# Minibinder design review: a Pandoraea Zn-dependent protease

The target was a Zn-dependent protease from Pandoraea that contains TPR repeats.

Target sequence: MTSPKKSRPRLDPQQVTLALFLAHTYLEYHLPAKANALLHALQVSGAATGNVYVLRAIALVRMEKPEQALALLDEAALKGELAPGYHLVRAQALAVSGRHGEATEAFRCFMDSPESAYAPETPGQGILRDRRISQD

Starting binder: MLRRRRKKFKKLQKKFLSSKGNPKGLKKILEHFYQFKIQHWKEEFLEWQKKKKKKKKKKKKKK

Predicted structure:
Amino acid sequence: MTSPKKSRPRLDPQQVTLALFLAHTYLEYHLPAKANALLHALQVSGAATGNVYVLRAIALVRMEKPEQALALLDEAALKGELAPGYHLVRAQALAVSGRHGEATEAFRCFMDSPESAYAPETPGQGILRDRRISQD
Amino acid sequence: MLRRRRKKFKKLQKKFLSSKGNPKGLKKILEHFYQFKIQHWKEEFLEWQKKKKKKKKKKKKKK
């Protein structure tokens, strides 16, 4: 056997960037199952960052699978892969699950956190950059 | 509304496709995609909360 198992990721950085672009496109055009498949591929290839978890979770919510979305967000938190919108998508999943009190509380967490500042009025340079900086 | 959002998204798509070989530019465009989605999700949840408050007020008034 001269062909040992490769230790490299399945996707190079350009492929990761293109997959994210396509996932954003699929979500925009109401194709959450295709977005979920691409984002899942990023996770299994080792390219999962916090925004991949959040995007996949909202795709699962749109597919009417909120419990899978919540499980995925729990996985992201355990791995320290938090991104802007984590609490917001968690609130959306809880609302779809009929867990309305918990959804309201999760939304309050989003509104009370620094990550909410980049979404409404302040440019997104804060939280997305902070996530990148924390990896350095 | 929907057309305005789609038009903004298509503009960002054109920027993405024309930025090949510029990793910093591509990353910035992806961050803009992400910010647009967070704002949309926030507005969506606020509308859900408004509908929930209206139903609750309706039930109390009927009593």

All structures and binding outcomes here were computed rather than measured.

## E31N and Q39M

With E31N and Q39M in the binder, the predicted binding verdict was steady. Both sat on its second helix. Position 31 had no lasting target contact in either form, and methionine gave up only Q39's glancing touch on target P120. The starting design remained the incumbent.

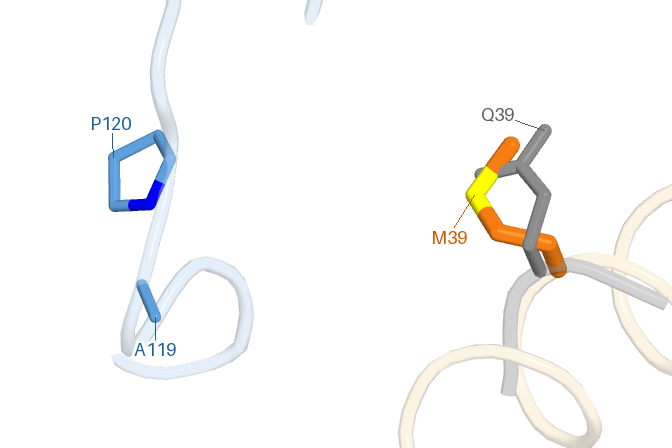
Q39M is shown near target A119 and P120, with the old side chain gray, the new one orange and target residues blue. Here and below, any dashes link polar atoms that lie close in one sampled model; the text counts only contacts that most of the models share.

## F33H, F45A and W48N

Computed against the incumbent, F33H, F45A and W48N were strongly negative for binding. Binder F33 had packed on target F21 and H24, F45 on A91, Q92, A103 and F107, and W48 on A95 and H100. The candidate could not be placed reliably and was dropped. Losing so much aromatic surface at once was a plausible cause.

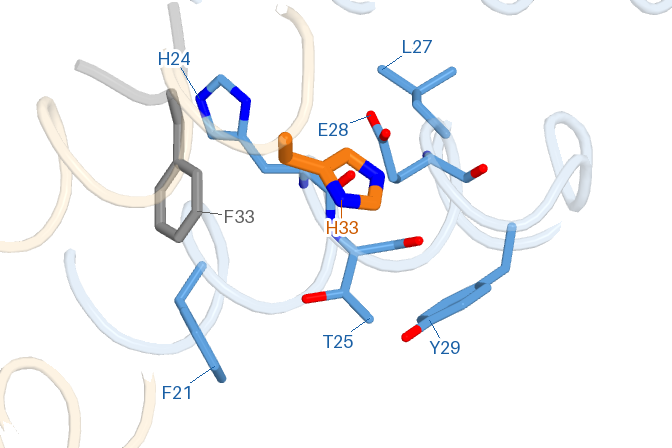
F33H is shown near target F21, H24 and E28, with the candidate laid onto the earlier pose.

## R5H, L26Q and K52R

Against the incumbent, the R5H, L26Q and K52R candidate won on predicted affinity. On the binder's first helix, H5 hydrogen-bonded to target E28, which arginine had only grazed. On the second, Q26 loosened leucine's contact with target T17, R52 still lay against target H100, and W48 gained target A103. The new bond may have helped, but no mutation was isolated. All three were carried forward in the new incumbent.

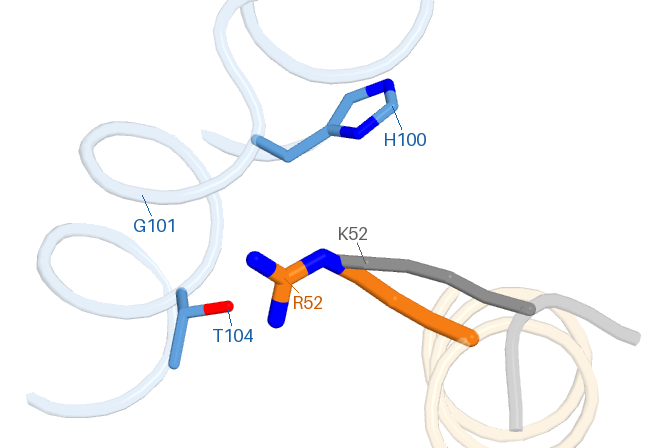
K52R is shown near target H100, G101 and T104.

## H5F, R6A and L46V

In the presence of H5F, R6A and L46V, modelled binding appeared unaffected. The binder lost hydrogen bonds from H5 to target E28 and from Q13 to target T25, along with R6's packing on target Y29, while V46 kept leucine's contact with target F107. Those polar links therefore looked dispensable. The incumbent stayed.

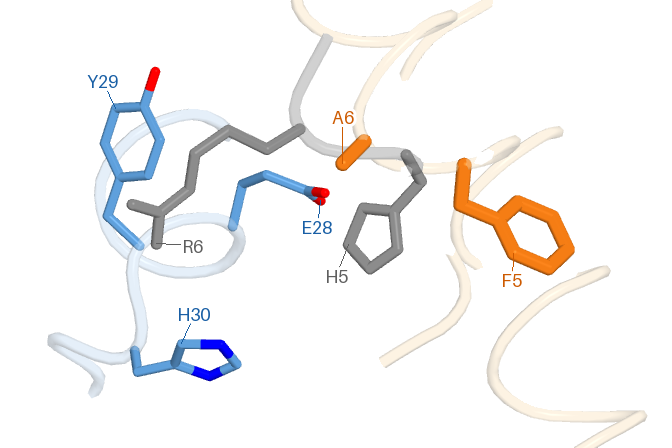
R6A and H5F are shown near target E28, Y29 and H30.

## H5S and I38L

The predicted verdict on H5S and I38L was no real change, leaving the incumbent in place. Serine again gave up the bond to target E28. Binder I38 had covered target P84, G85 and F110, whereas leucine reached only P84. A new hydrogen bond from binder R6 to target H30 may have offset these losses.

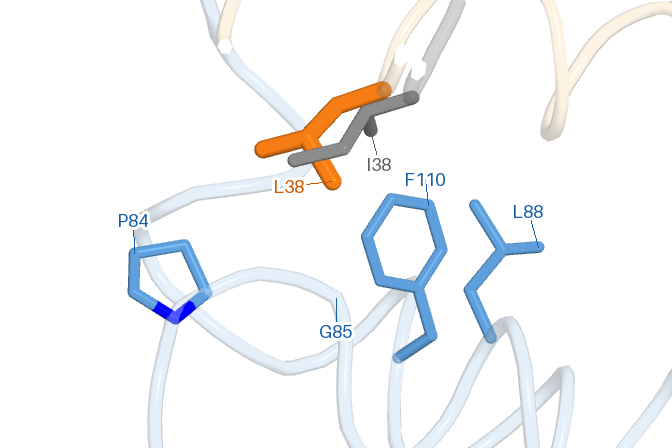
I38L is shown near target P84, G85, L88 and F110.

## I38V and L46P

Computed binding fell sharply with I38V and L46P, and neither was kept. Valine preserved isoleucine's contacts and proline still touched target F107, but binder W41 lost its backbone hydrogen bond to target Q92, and binder F45 and W48 repacked. Proline cannot donate a helical backbone hydrogen bond, so distortion of the second helix was the likelier explanation, especially as valine had been tolerated at 46.

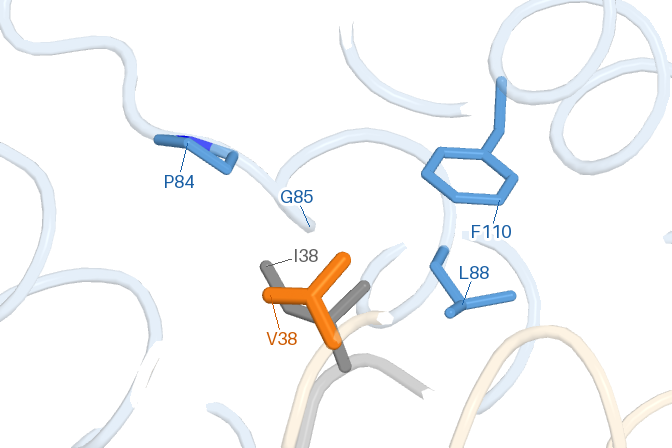
I38V is shown near target P84, G85, L88 and F110.

## K10P, F16I and L30G

The K10P, F16I and L30G candidate lost heavily to the incumbent on predicted affinity. Binder K10 had only brushed target Y29, but F16 and L30 had shared the patch at target T17 and F21, with L30 also reaching L20. No trustworthy pose emerged. Proline and glycine could each have destabilized a helix, in addition to the loss of hydrophobic bulk.

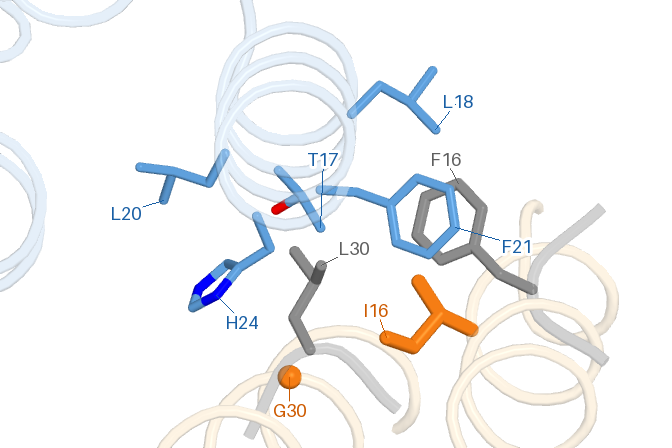
L30G and F16I are shown near target T17, L20 and F21.

## R4Q and F16L

With R4Q and F16L present, predicted binding appeared diminished, and the incumbent stood. Position 4 made no persistent contact either way. Leucine at 16 kept target F21 but lost T17, while binder L17 left F21 and binder Q13 lost its bond to target T25. This suggested that the phenyl ring helped seat the first helix in a way a smaller hydrophobe could not.

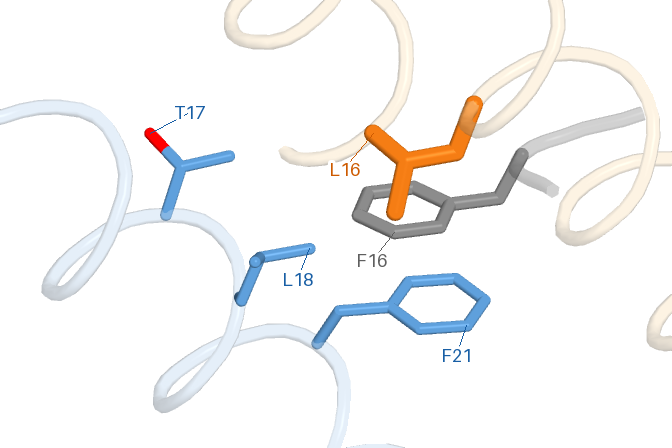
F16L is shown near target T17, L18 and F21.

## K42E and E43R

For K42E and E43R, the modelled verdict was steady, and the incumbent was retained. Binder K42 had packed on target F107, F110 and M111 and hydrogen-bonded to the S116 backbone. Glutamate kept only F107 and F110, while R43, replacing a residue with no stable contact, skimmed target L128. Packing by the aliphatic stem at 42 perhaps mattered more than its charge.

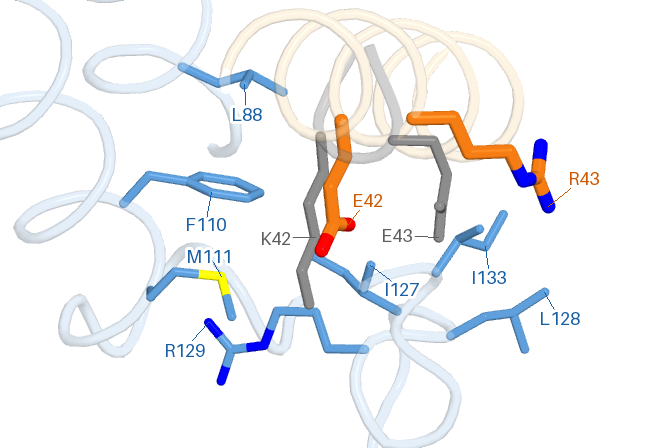
K42E and E43R are shown near target F110, M111 and L128.

## F16S, W41Y and F45Y

Computed against the incumbent, F16S, W41Y and F45Y were markedly negative for binding and were discarded. Serine lost target T17, and binder L17 again left target F21. Y41 kept target I58, L88 and V89 but lost tryptophan's reach to V54 and L55 and the backbone bond to Q92. Y45 traded target A103 for L88, and the pose moved. Tyrosine may have underfilled the tryptophan pocket, though the mutations could not be separated.

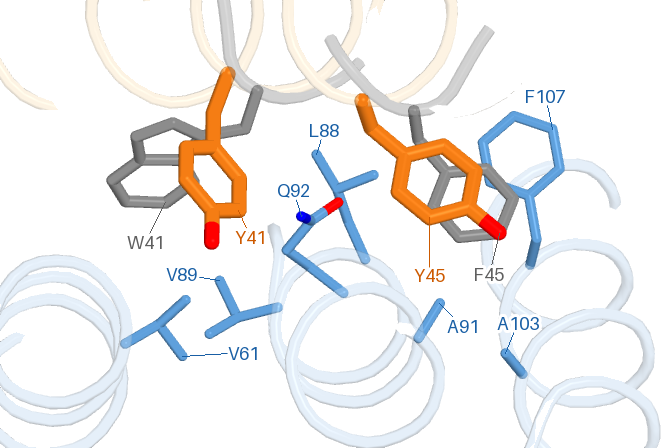
W41Y and F45Y are shown near target L88, V89, Q92 and F107.

## F16Q and Q35E

The F16Q and Q35E candidate lost on predicted affinity, so the incumbent held. Position 35 grazed target Y118 before and after. Like leucine and serine, glutamine at 16 kept target F21 but lost T17, and binder L17 came away from F21. The recurring pattern pointed to the missing phenylalanine.

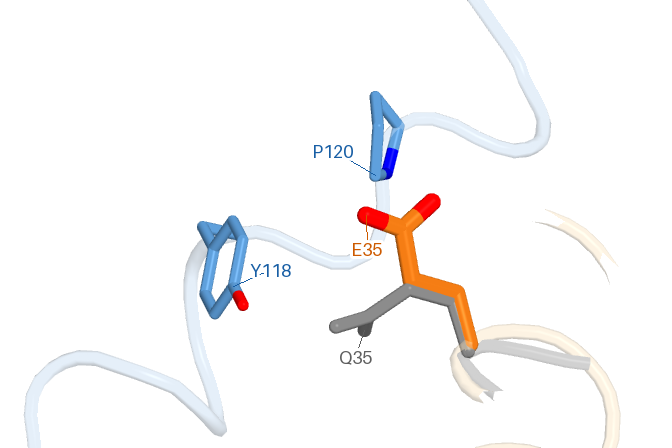
Q35E is shown near target Y118 and P120.

## H32R, Q39Y and F45I

In the presence of H32R, Q39Y and F45I, modelled binding appeared greatly diminished, and the candidate was set aside. R32 lost histidine's hydrogen bond to target E121, and position 39 remained peripheral. I45 touched target L88 and F107 but no longer A91, Q92 or A103. The binder shifted, pulling its K37 off target H24 and L27. The branched isoleucine may have fitted poorly where a flat ring had lain.

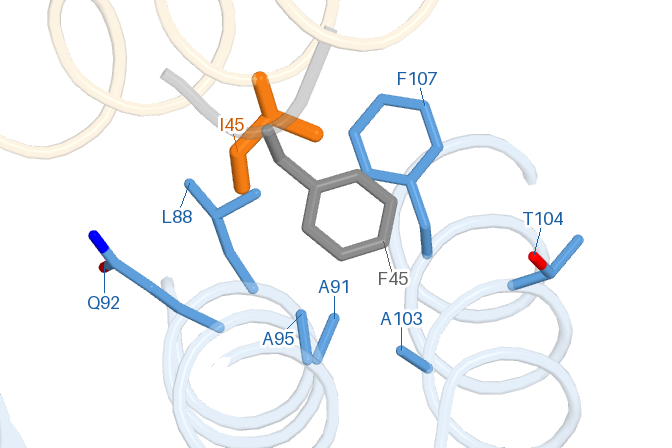
F45I is shown near target L88, A91, Q92, A103 and F107.

## R4Y and F45A

The predicted verdict on R4Y and F45A was level with the incumbent, which stayed. Position 4 remained clear of the target, and A45 retained only target F107. The pose shifted, costing binder I38 its contact with target F110, W41 its bond to target Q92 and K42 its contact with target M111. The contacts did not explain the tie, but it showed that F45A alone could not be blamed for the earlier collapse alongside F33H and W48N.

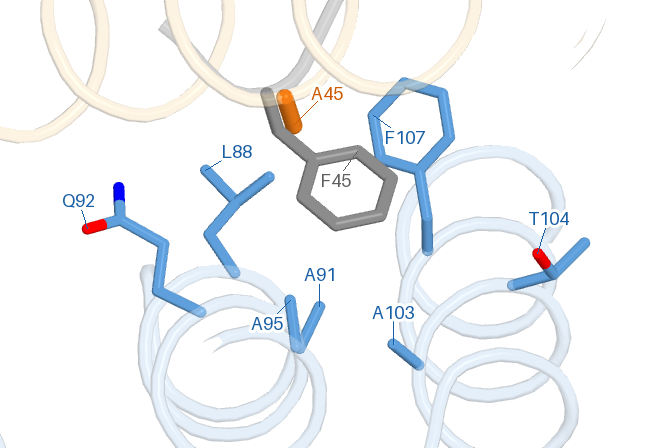
F45A is shown near target A91, Q92, A103 and F107.

## F45I and L46K

Computed binding dropped steeply with F45I and L46K, and the incumbent remained. Both original residues had packed on target F107, and the candidate had no dependable pose. Since alanine had been tolerated at 45, an awkward isoleucine or a charge beside F107 seemed likelier than the simple loss of the ring.

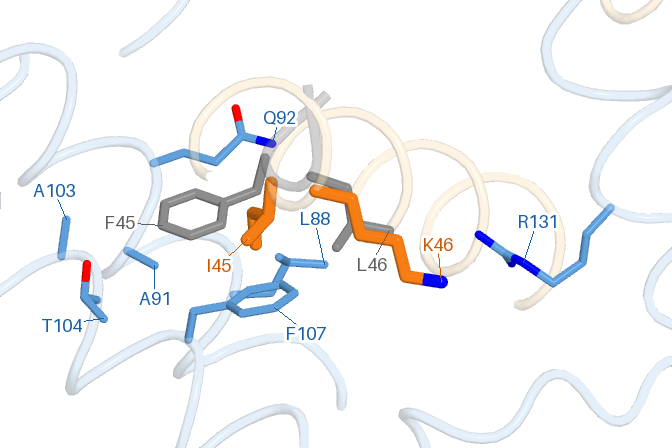
F45I and L46K are shown near target A91, Q92 and F107, with the candidate laid onto the earlier pose.

## M1L, Q13E and K37G

The M1L, Q13E and K37G candidate tied on predicted affinity and was not adopted. The binder's first residue stayed out of contact. E13 kept target F21 and switched its hydrogen bond from T25 to Y29. Glycine erased K37's packing on target H24 and L27, its bond to the H24 backbone and its salt bridge with E28. Binder R6 formed a salt bridge with E28 instead, possibly compensating.

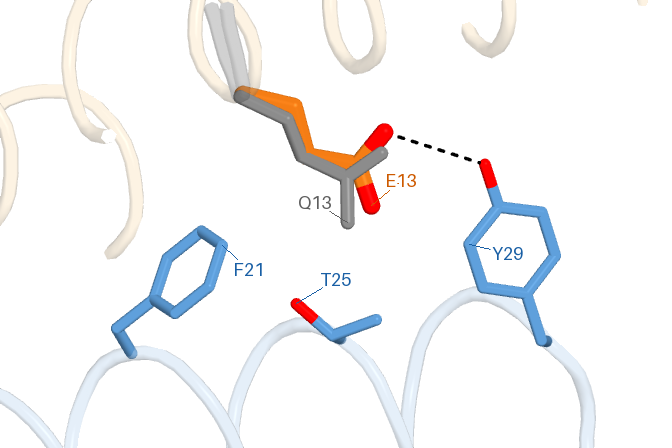
Q13E is shown near target F21, T25 and Y29.

## K10M and Q49A

With K10M and Q49A present, predicted binding appeared unchanged, as did the incumbent. Methionine brushed target Y29 much as lysine had, and alanine gave up Q49's packing on target F107. Both positions seemed marginal to the interface.

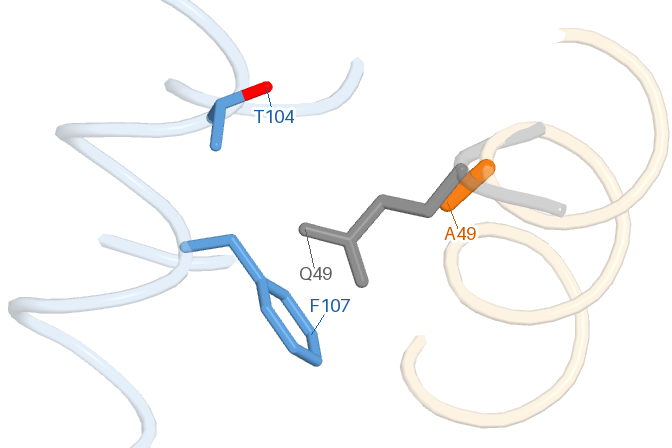
Q49A is shown near target T104 and F107.

## F33I and F36I

For F33I and F36I, the predicted binding verdict was an improvement, making this candidate the incumbent. I33 kept target H24 but lost F21, I36 gave up a faint contact with target Y118, and binder W48 lost target A103. These losses did not account for the gain. Smaller side chains might have let the binder's helices settle better, but neither mutation was tested alone.

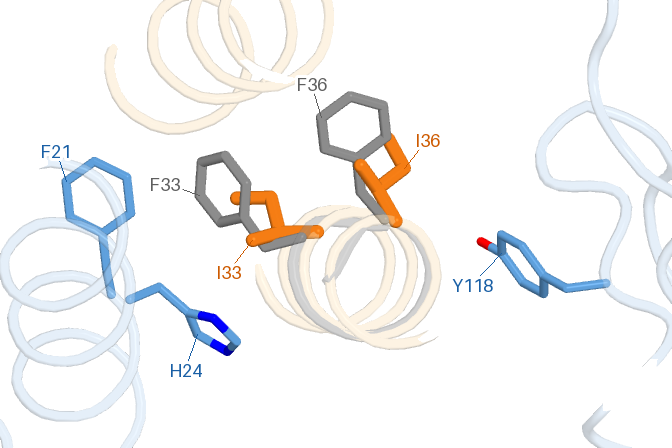
F33I and F36I are shown near target F21, H24 and Y118.

## K8E, I29T and Q35K

Computed against the incumbent, K8E, I29T and Q35K were flat for binding and were not kept. Binder positions 8 and 29 had no sustained target contact in either form, and K35 lay against target Y118 as glutamine had. Binder I33 picked up target F21 with no evident benefit.

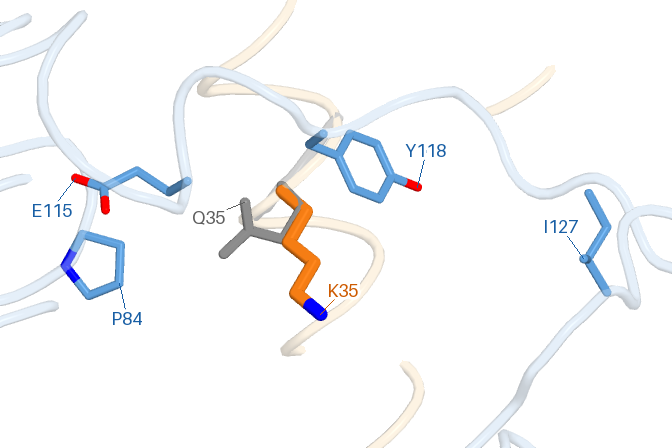
Q35K is shown near target P84, E115, Y118 and I127.

## The resulting design and what the predictions favored

The best design carried R5H, L26Q, F33I, F36I and K52R. It was predicted to bind better than the start, with a confidently modelled interface.

Final binder: MLRRHRKKFKKLQKKFLSSKGNPKGQKKILEHIYQIKIQHWKEEFLEWQKKRKKKKKKKKKKK

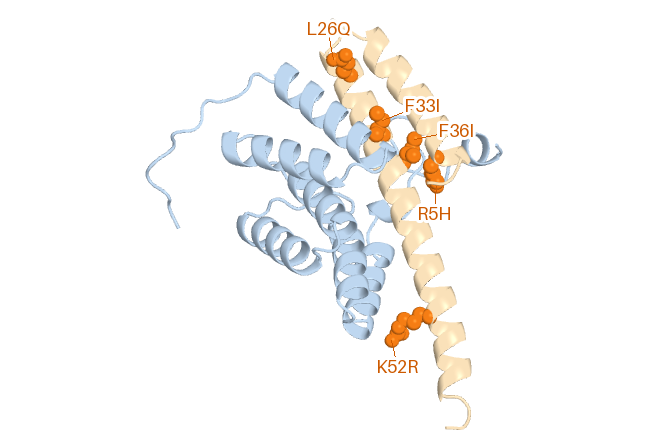
The whole final complex is shown with the target pale blue, the binder pale orange and the side chains that differ from the start as orange spheres.

The predictions favored hydrophobic coverage of target T17, L20 and F21 by binder F16, L17 and L30. Phenylalanine at 16 was the best-supported preference, since every candidate replacing it fared worse. Near target H24, isoleucine at 33, introduced with I36, was preferred to the original pair of phenylalanines.

Along the second helix, the favored designs kept binder W41 against target V54, L55, I58, L88 and V89, an aliphatic residue at 38 by target P84, F45 and L46 against target F107, and W48 by target A95 and H100. Alanine at 45 was tolerated once with a shifted pose, whereas candidates with isoleucine or tyrosine there did badly. Binder Y34, spanning target H24, V54 and P84, F9 against target H24 and T25, and the salt bridge from E44 to target R62 persisted but were never tested.

Polar contacts looked more exchangeable, with binder H5, R6 or K37 able to engage target E28. The predictions argued against proline within the helices, against removing several large hydrophobes together and, less certainly, against glycine at 30 or lysine at 46.